Mutations in a Minibinder Against a DUF3572 Family Protein

The target is a DUF3572 family protein from unclassified Thermopetrobacter.

Target sequence: MGAGMKHKGMPDAEVSAALALRALEWLLRDDGRRERFMAMTGCGPEDLRAAAEAPWLLVAVLDYLLGDESLLLAFCADCDIAPDMPRLAHLRLTRS

Starting binder sequence: QKLIFEIEKLSNGKYELKVYLEDENPEIGVFEFEKKKGGKYKIKFEYNGKEYEITVEANDEQLPLVLEKAATYIKVLFLVDKFEKDNQ

The predicted pose of the binder on its target:
């Protein structure tokens, strides 16, 4: 009896965190995206190194993407992610 | 430039994950992870002389998620080190 999000579209907490971490990676791969993200969020290198265990940062990544539709869509296209998944992941992570 | 991930199941029930750059480098690191009681996986690895450990809540059908999260985290660490070196 699987209740996972692998085939239903609504992610659980671990899927949501993994998506946010993947979005962070994507932001960091391009110097321009990285610099703007770090400037807008105030994140430094040590924050980024702790990202997997930093819910506030994972939420901040998704907040950042959700505030810029063209950037959000670029992420989804590059990583082959359904366009509504970042919003659903953000919802899941902000409910605790 | 791509990171290559190779996984092997060890006889003691743990998994070993090897990470290296596609075209040039020896292994960046070797990681162990194992299933813990209660639907959790523990992932331990060493990167740049520091030891990292994360726990992922996942059932057996979600093993790909565990691997993806570990691989992504390693990529983040690599990218942070790279841009810090490039900015020196």
């Amino acid at each position: 009896m699987g209740a996972g999000m692998k085939h239903k579209g609504m992610p659980d907490a671990e899927v949501s965190a993994a998506l946010a971490l993947r979005a962070l990676e994507w932001l960091l791969r391009d110097d321009g995206r990285r610099e703007r993200f770090m400037a807008m969020t105030g994140c430094g290198p040590e924050d980024l190194r702790a990202a997997a265990e930093a819910p506030w940062l994972l939420v901040a990544v998704l907040d950042y993407l959700l505030g810029d539709e063209s950037l959000l869509l670029a992420f989804c296209a590059d990583c082959d992610i359904a366009p509504d998944m970042p919003r659903l992941a953000h919802l899941r992570l902000t409910r605790s | 430039q791509k990171l290559i991930f190779e996984i092997e199941k060890l006889s003691n029930g743990k998994y070993e994950l090897k990470v290296y750059l596609e075209d040039e480098n020896p292994e960046i690191g070797v990681f162990e992870f194992e299933k813990k009681k209660g639907g959790k996986y523990k992932i331990k690895f060493e990167y740049n002389g520091k030891e990292y450990e994360i726990t992922v809540e996942a059932n057996d059908e979600q093993l790909p998620l565990v691997l993806e999260k570990a691989a992504t985290y390693i990529k983040v660490l690599f990218l942070v080190d790279k841009f810090e070196k490039d900015n020196q």

All structures and binding outcomes described here come from prediction, and none has been measured.

1. Once L77S, L79F and F83L are made, the binder is predicted to grip the target far more loosely than the parent sequence (the best design so far). All three lie on the binder's helix, where L77 meets target R49, L79 meets target L28 and R29, and F83 rests against target R34, M38, P45 and L48. The variant cannot be placed reliably on the target. Reshaping three hydrophobic contacts together probably spoils the fit, and the starting design stays.

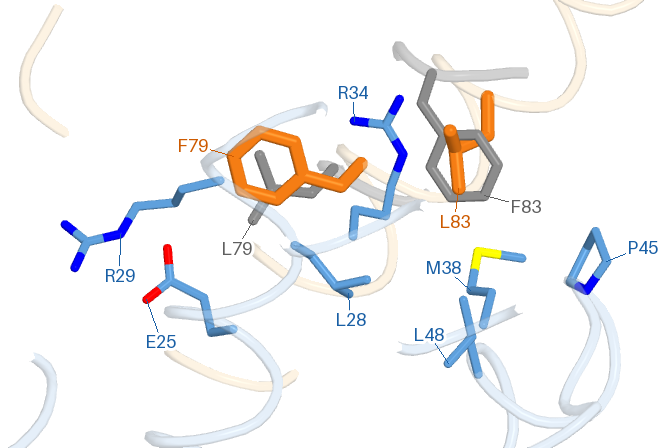
F83L and L79F near target L28, R29, M38 and L48, with old side chains gray, new ones orange and target residues blue. Throughout, dashed lines are the polar contacts of just the one model drawn; some don't hold up in repeat predictions, and the text doesn't count them.

2. E53N, I54H and E61Q, when placed in the parent sequence, leave predicted binding about where it was. Binder position 53 only grazes the target, and loop position 61 makes no lasting contact. On the fifth strand, H54 lies against target E53 as isoleucine did. Binder E57 leaves target E14, but new helix contacts with target A18 and R49 may compensate. The parent is retained.

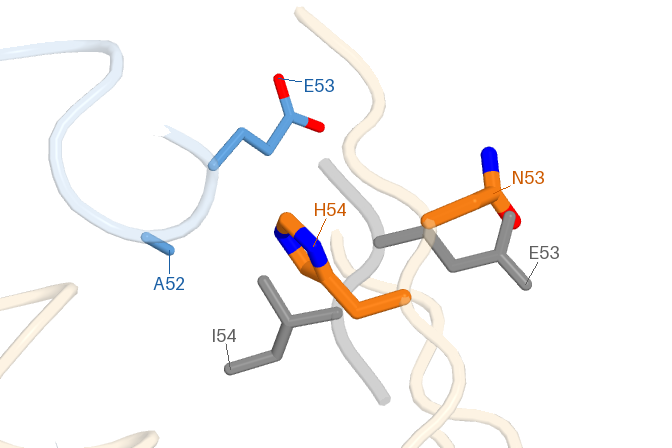
I54H and E53N beside target A52 and E53.

3. For E57K, E68A and L77D, the short version is that binding is likely worse. K57 removes a like-charge pairing with target E14 but loses the backbone hydrogen bond to it. A68 gives up a salt bridge to target R22, and D77 trades packing on target R49 for a salt bridge. Binder I54 and V56 also lose contact, so the new ion pair seems too little compensation. The mutations are discarded.

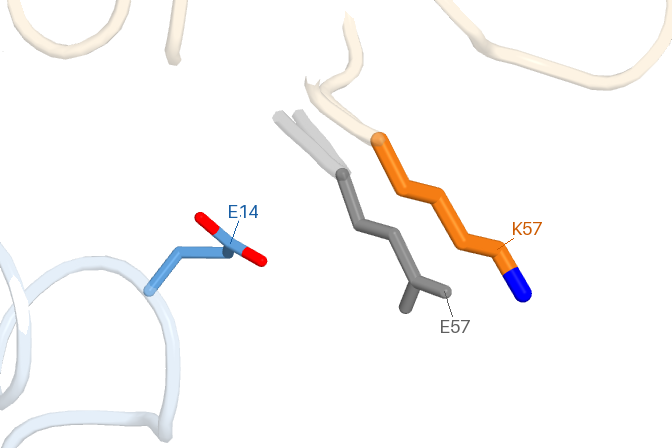
E57K beside target E14.

4. For the binder carrying E57K, E68G and T72S, the predicted association is on par with that of the parent sequence, which stays. This time K57 keeps the backbone hydrogen bond to target E14. On the helix, S72 still touches target L21 and exchanges packing on R22 for a hydrogen bond to E25. G68 cannot bridge to target R22, which suggests that this salt bridge is dispensable.

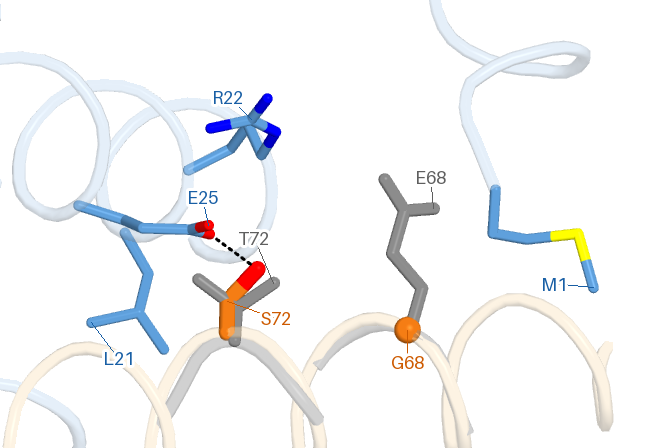
T72S and E68G with target M1, L21, R22 and E25.

5. E57K with T72A, set against the parent sequence, gives a predicted tie. K57 again holds target E14, while A72 keeps target L21 and lets go of R22. Binder Y73 and I76's predecessor, V76, add packing on target R49 and L28, respectively. A small side chain appears sufficient at 72, but neither mutation is carried forward.

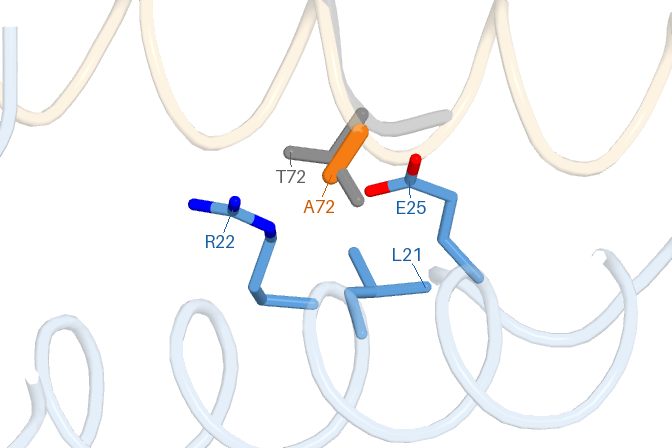
T72A with target L21, R22 and E25.

6. With L21M, F31L and V66L made, the binder is expected to grip the target more tightly than the parent sequence does. None of these positions, on two strands and the helix, touches the target steadily before or after. Elsewhere, binder L3, Y73 and V76 gain packing on target R29, R49 and L28, while E57 loses both its hydrogen bond and its charge repulsion with target E14. An indirect adjustment of the binder's fold is plausible. All three mutations are carried forward.

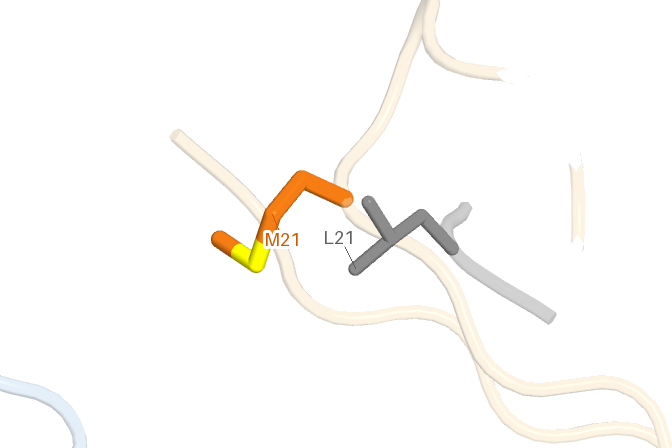
Binder L21M, with the old binder laid onto the new pose and no target residue close enough to draw.

7. Introducing K37G, I54F and V76I shifts predicted binding favorably. Strand position 37 stays clear of the target. F54 spans target A52 and E53, where isoleucine in this parent reaches only A52. On the helix, I76 keeps valine's contacts with target L24, E25 and L28 and adds L21. Both larger hydrophobic side chains plausibly fill space better, though their contributions cannot be separated. This variant becomes the parent sequence.

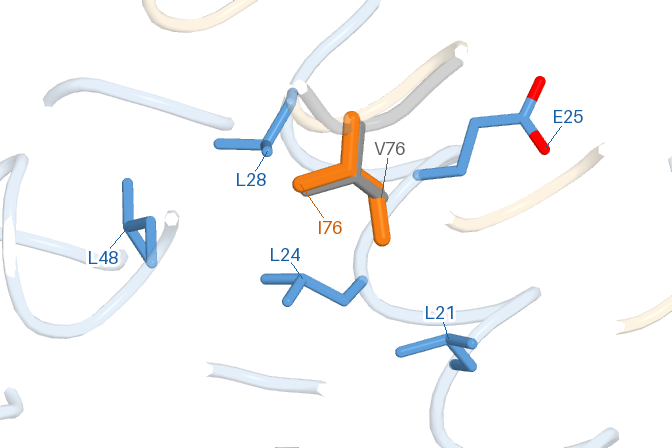
V76I among target L21, L24, E25, L28 and L48.

8. In short, L3F with E27V likely means far worse binding. On the first strand, F3 lies against target R29 as leucine did, and strand position 27 remains off the interface. Binder F54 loses target A52, but the contacts do little to explain so large a decline. Neither mutation is kept.

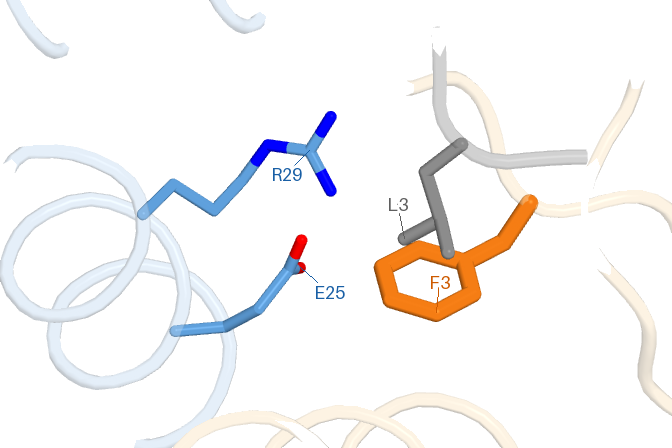
L3F near target E25 and R29, with the old binder laid onto the new pose.

9. With E53Y, Q62M and I76R, the modelled association is strongly disfavored relative to the parent sequence. Binder positions 53 and 62 lose what were only glancing contacts. R76 hydrogen-bonds to the backbone of target L48, A50, A51 and A52 but gives up L21 and E25, and binder L65 comes away from target E14 and V15. A long, charged side chain in this largely hydrophobic site probably displaces the helix. The variant is set aside.

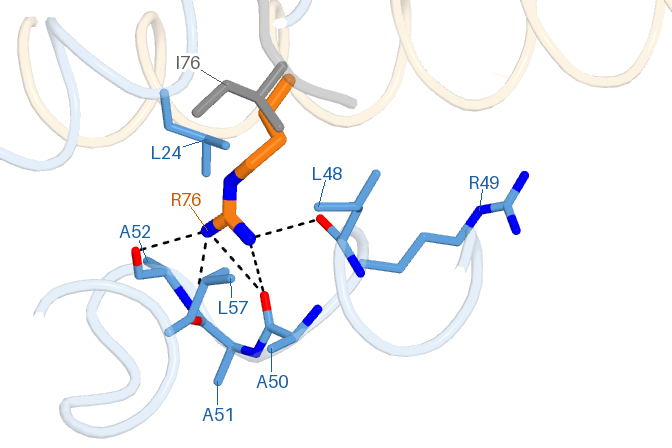
I76R with target L24, L48, R49, A50, A51 and A52.

10. Comparing Q1S and L3F with the parent sequence, the predicted advantage goes to the parent, which stays. The binder's first residue makes no steady contact in either form. F3 again meets target R29, and binder K75 loses a salt bridge to target E25. Since both L3F variants decline, the ring is the likelier cause, perhaps by crowding this edge of the interface.

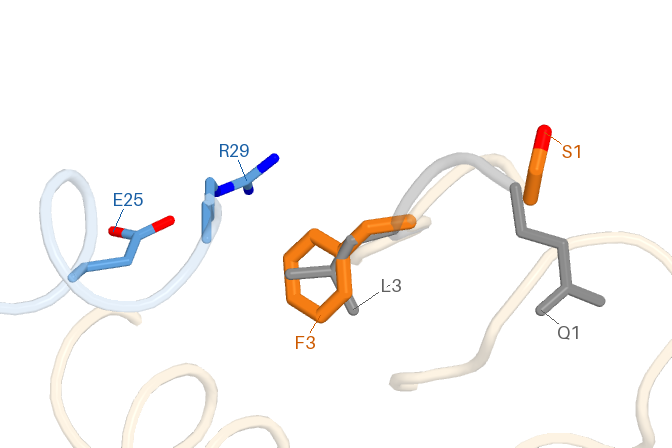
L3F and Q1S, with target E25 and R29.

11. Once E57N and T72A are made, the binder is predicted to hold the target more tightly than the parent sequence does. E57 only brushes target E14, whereas the uncharged N57 packs against it and forms hydrogen bonds, including a backbone one. A72 touches target L21 as threonine did. T72A was part of a tie in trial 5, so asparagine is the more probable source of the gain, although it is never tested alone. Both are carried forward.

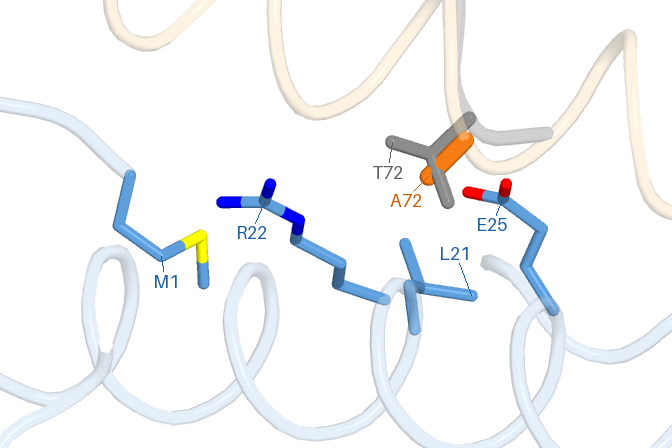
T72A with target M1, L21, R22 and E25.

12. Placing L65T, A71T and F83Y in the parent sequence leaves computed binding roughly unchanged. T65 preserves leucine's contacts with target E14 and V15, and T71, like alanine, stays off the target. Y83 retains target R34 and M38 but loses P45 and L48. Binder N57 releases target E14, while L66 picks it up and A72 reaches target R22, perhaps balancing the losses. The parent is unchanged.

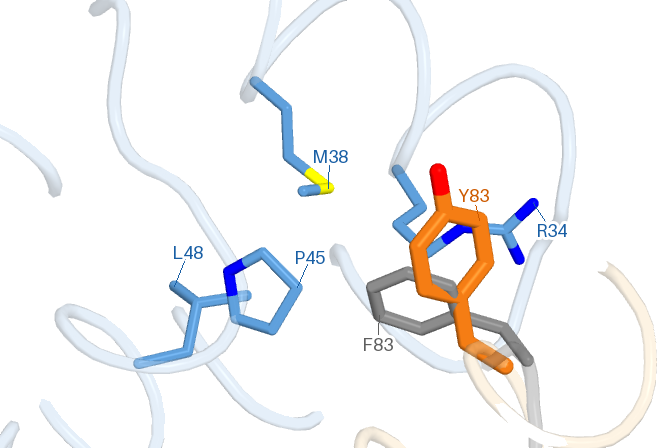
F83Y with target R34, M38, P45 and L48.

13. The short version for F54Y, L79V and V80R is a prediction of far worse binding. In the parent, F54 covers target A52 and E53, L79 meets L28 and R29, and V80 nestles against P45, L48 and R49. No reliable complex emerges for the variant. Arginine at 80 would bring bulk and positive charge beside target R49, a plausible cause, although the shorter V79 or more polar Y54 may contribute. None is adopted.

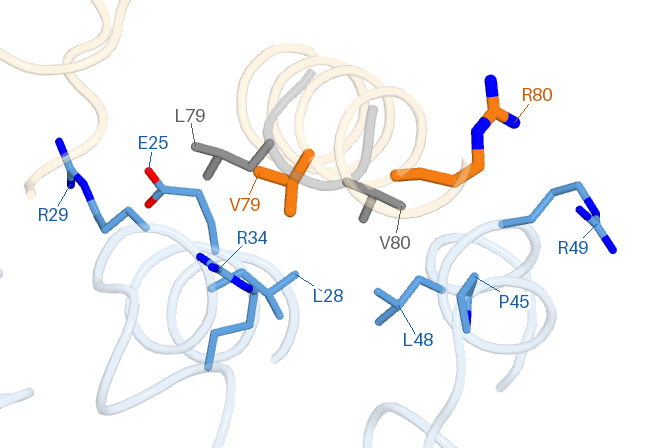
V80R and L79V near target L28, R29, P45, L48 and R49.

14. For the binder carrying E53M, L65Q and E84P, predicted association is heavily disfavored relative to the parent sequence. M53 drops a marginal contact, and Q65 keeps target V15 but loses E14. P84 forfeits glutamate's salt bridge to target R49 and its packing on P45. Proline may also distort the helix end, consistent with neighboring F83 losing target P45. The mutations are discarded.

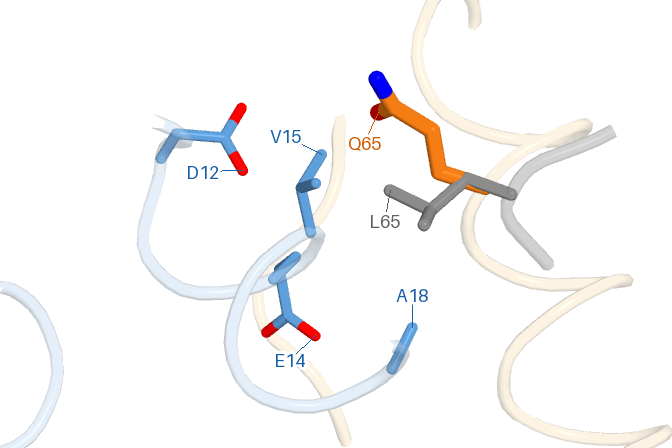
L65Q with target D12, E14, V15 and A18.

15. L3Y, K69H and F83K against the parent sequence give a large predicted advantage to the parent, which is kept. Y3 stays on target R29 and adds a hydrogen bond to E25. H69 packs on target A17 and A18 but lacks lysine's salt bridge to E14. K83 abandons target M38, P45 and L48 and puts a positive charge beside R34. The lost ion pair and lost hydrophobic packing may both matter.

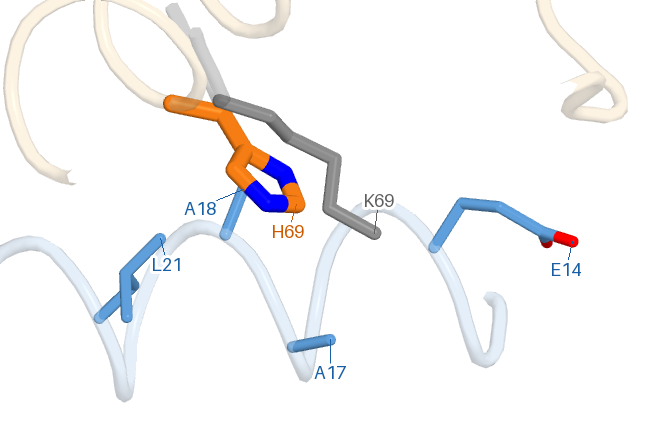
K69H with target E14, A17, A18 and L21.

16. Y20R and F83Y, when placed in the parent sequence, shift predicted binding very unfavorably. Y83 keeps target R34, M38 and P45 but loses L48, and binder E68 leaves target M1. Strand position 20 makes no steady target contact in either form. Because F83Y was tolerated in trial 12, suspicion falls on Y20R, which may disturb the binder's own fold. Neither is kept.

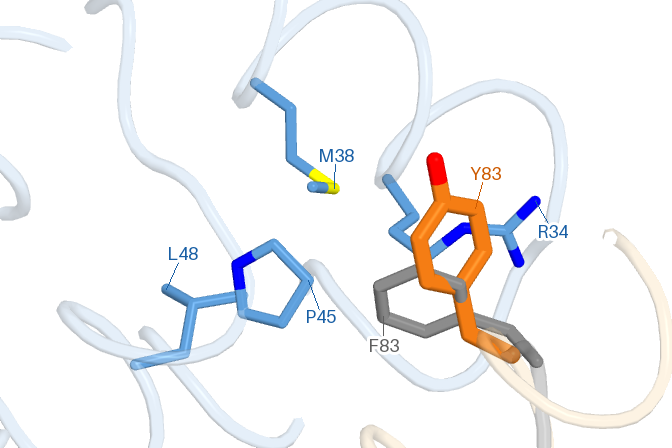
F83Y beside target R34, M38, P45 and L48.

The best design is that of trial 11, combining L21M, F31L, K37G, I54F, E57N, V66L, T72A and V76I. It is predicted to bind far better than the starting design, with a confidently modelled interface.

Final binder sequence: QKLIFEIEKLSNGKYELKVYMEDENPEIGVLEFEKKGGGKYKIKFEYNGKEYEFTVNANDEQLPLLLEKAAAYIKILFLVDKFEKDNQ

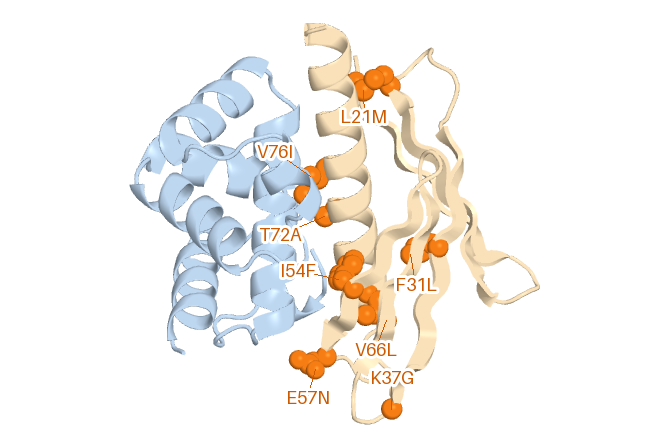
The final complex, with the target pale blue, the binder pale orange and side chains that differ from the start as orange spheres.

Against this target, the predictions favor a helix with a hydrophobic face: isoleucine at 76 against target L21, L24 and L28, leucines at 77 and 79, a compact valine at 80, and an aromatic ring, such as phenylalanine, at 83 beside target M38 and P45. Complementary charges flank this face, with binder K69 pairing with target E14, K75 with target E25, and D81 and E84 with target R49. Binder Y73 hydrogen-bonds to the backbone of that arginine, and alanine suffices at 72. On the strands, the favored design has phenylalanine at 54, a neutral hydrogen-bonding residue at 57 facing target E14, and leucine at 3.

The predictions disfavor variants with charged residues at 76, 77, 80 or 83, proline at 84, or aromatic rings at 3, though each of these is tested only alongside other mutations. Positions away from the interface also deserve care, since changes there accompany both predicted gains and large predicted losses.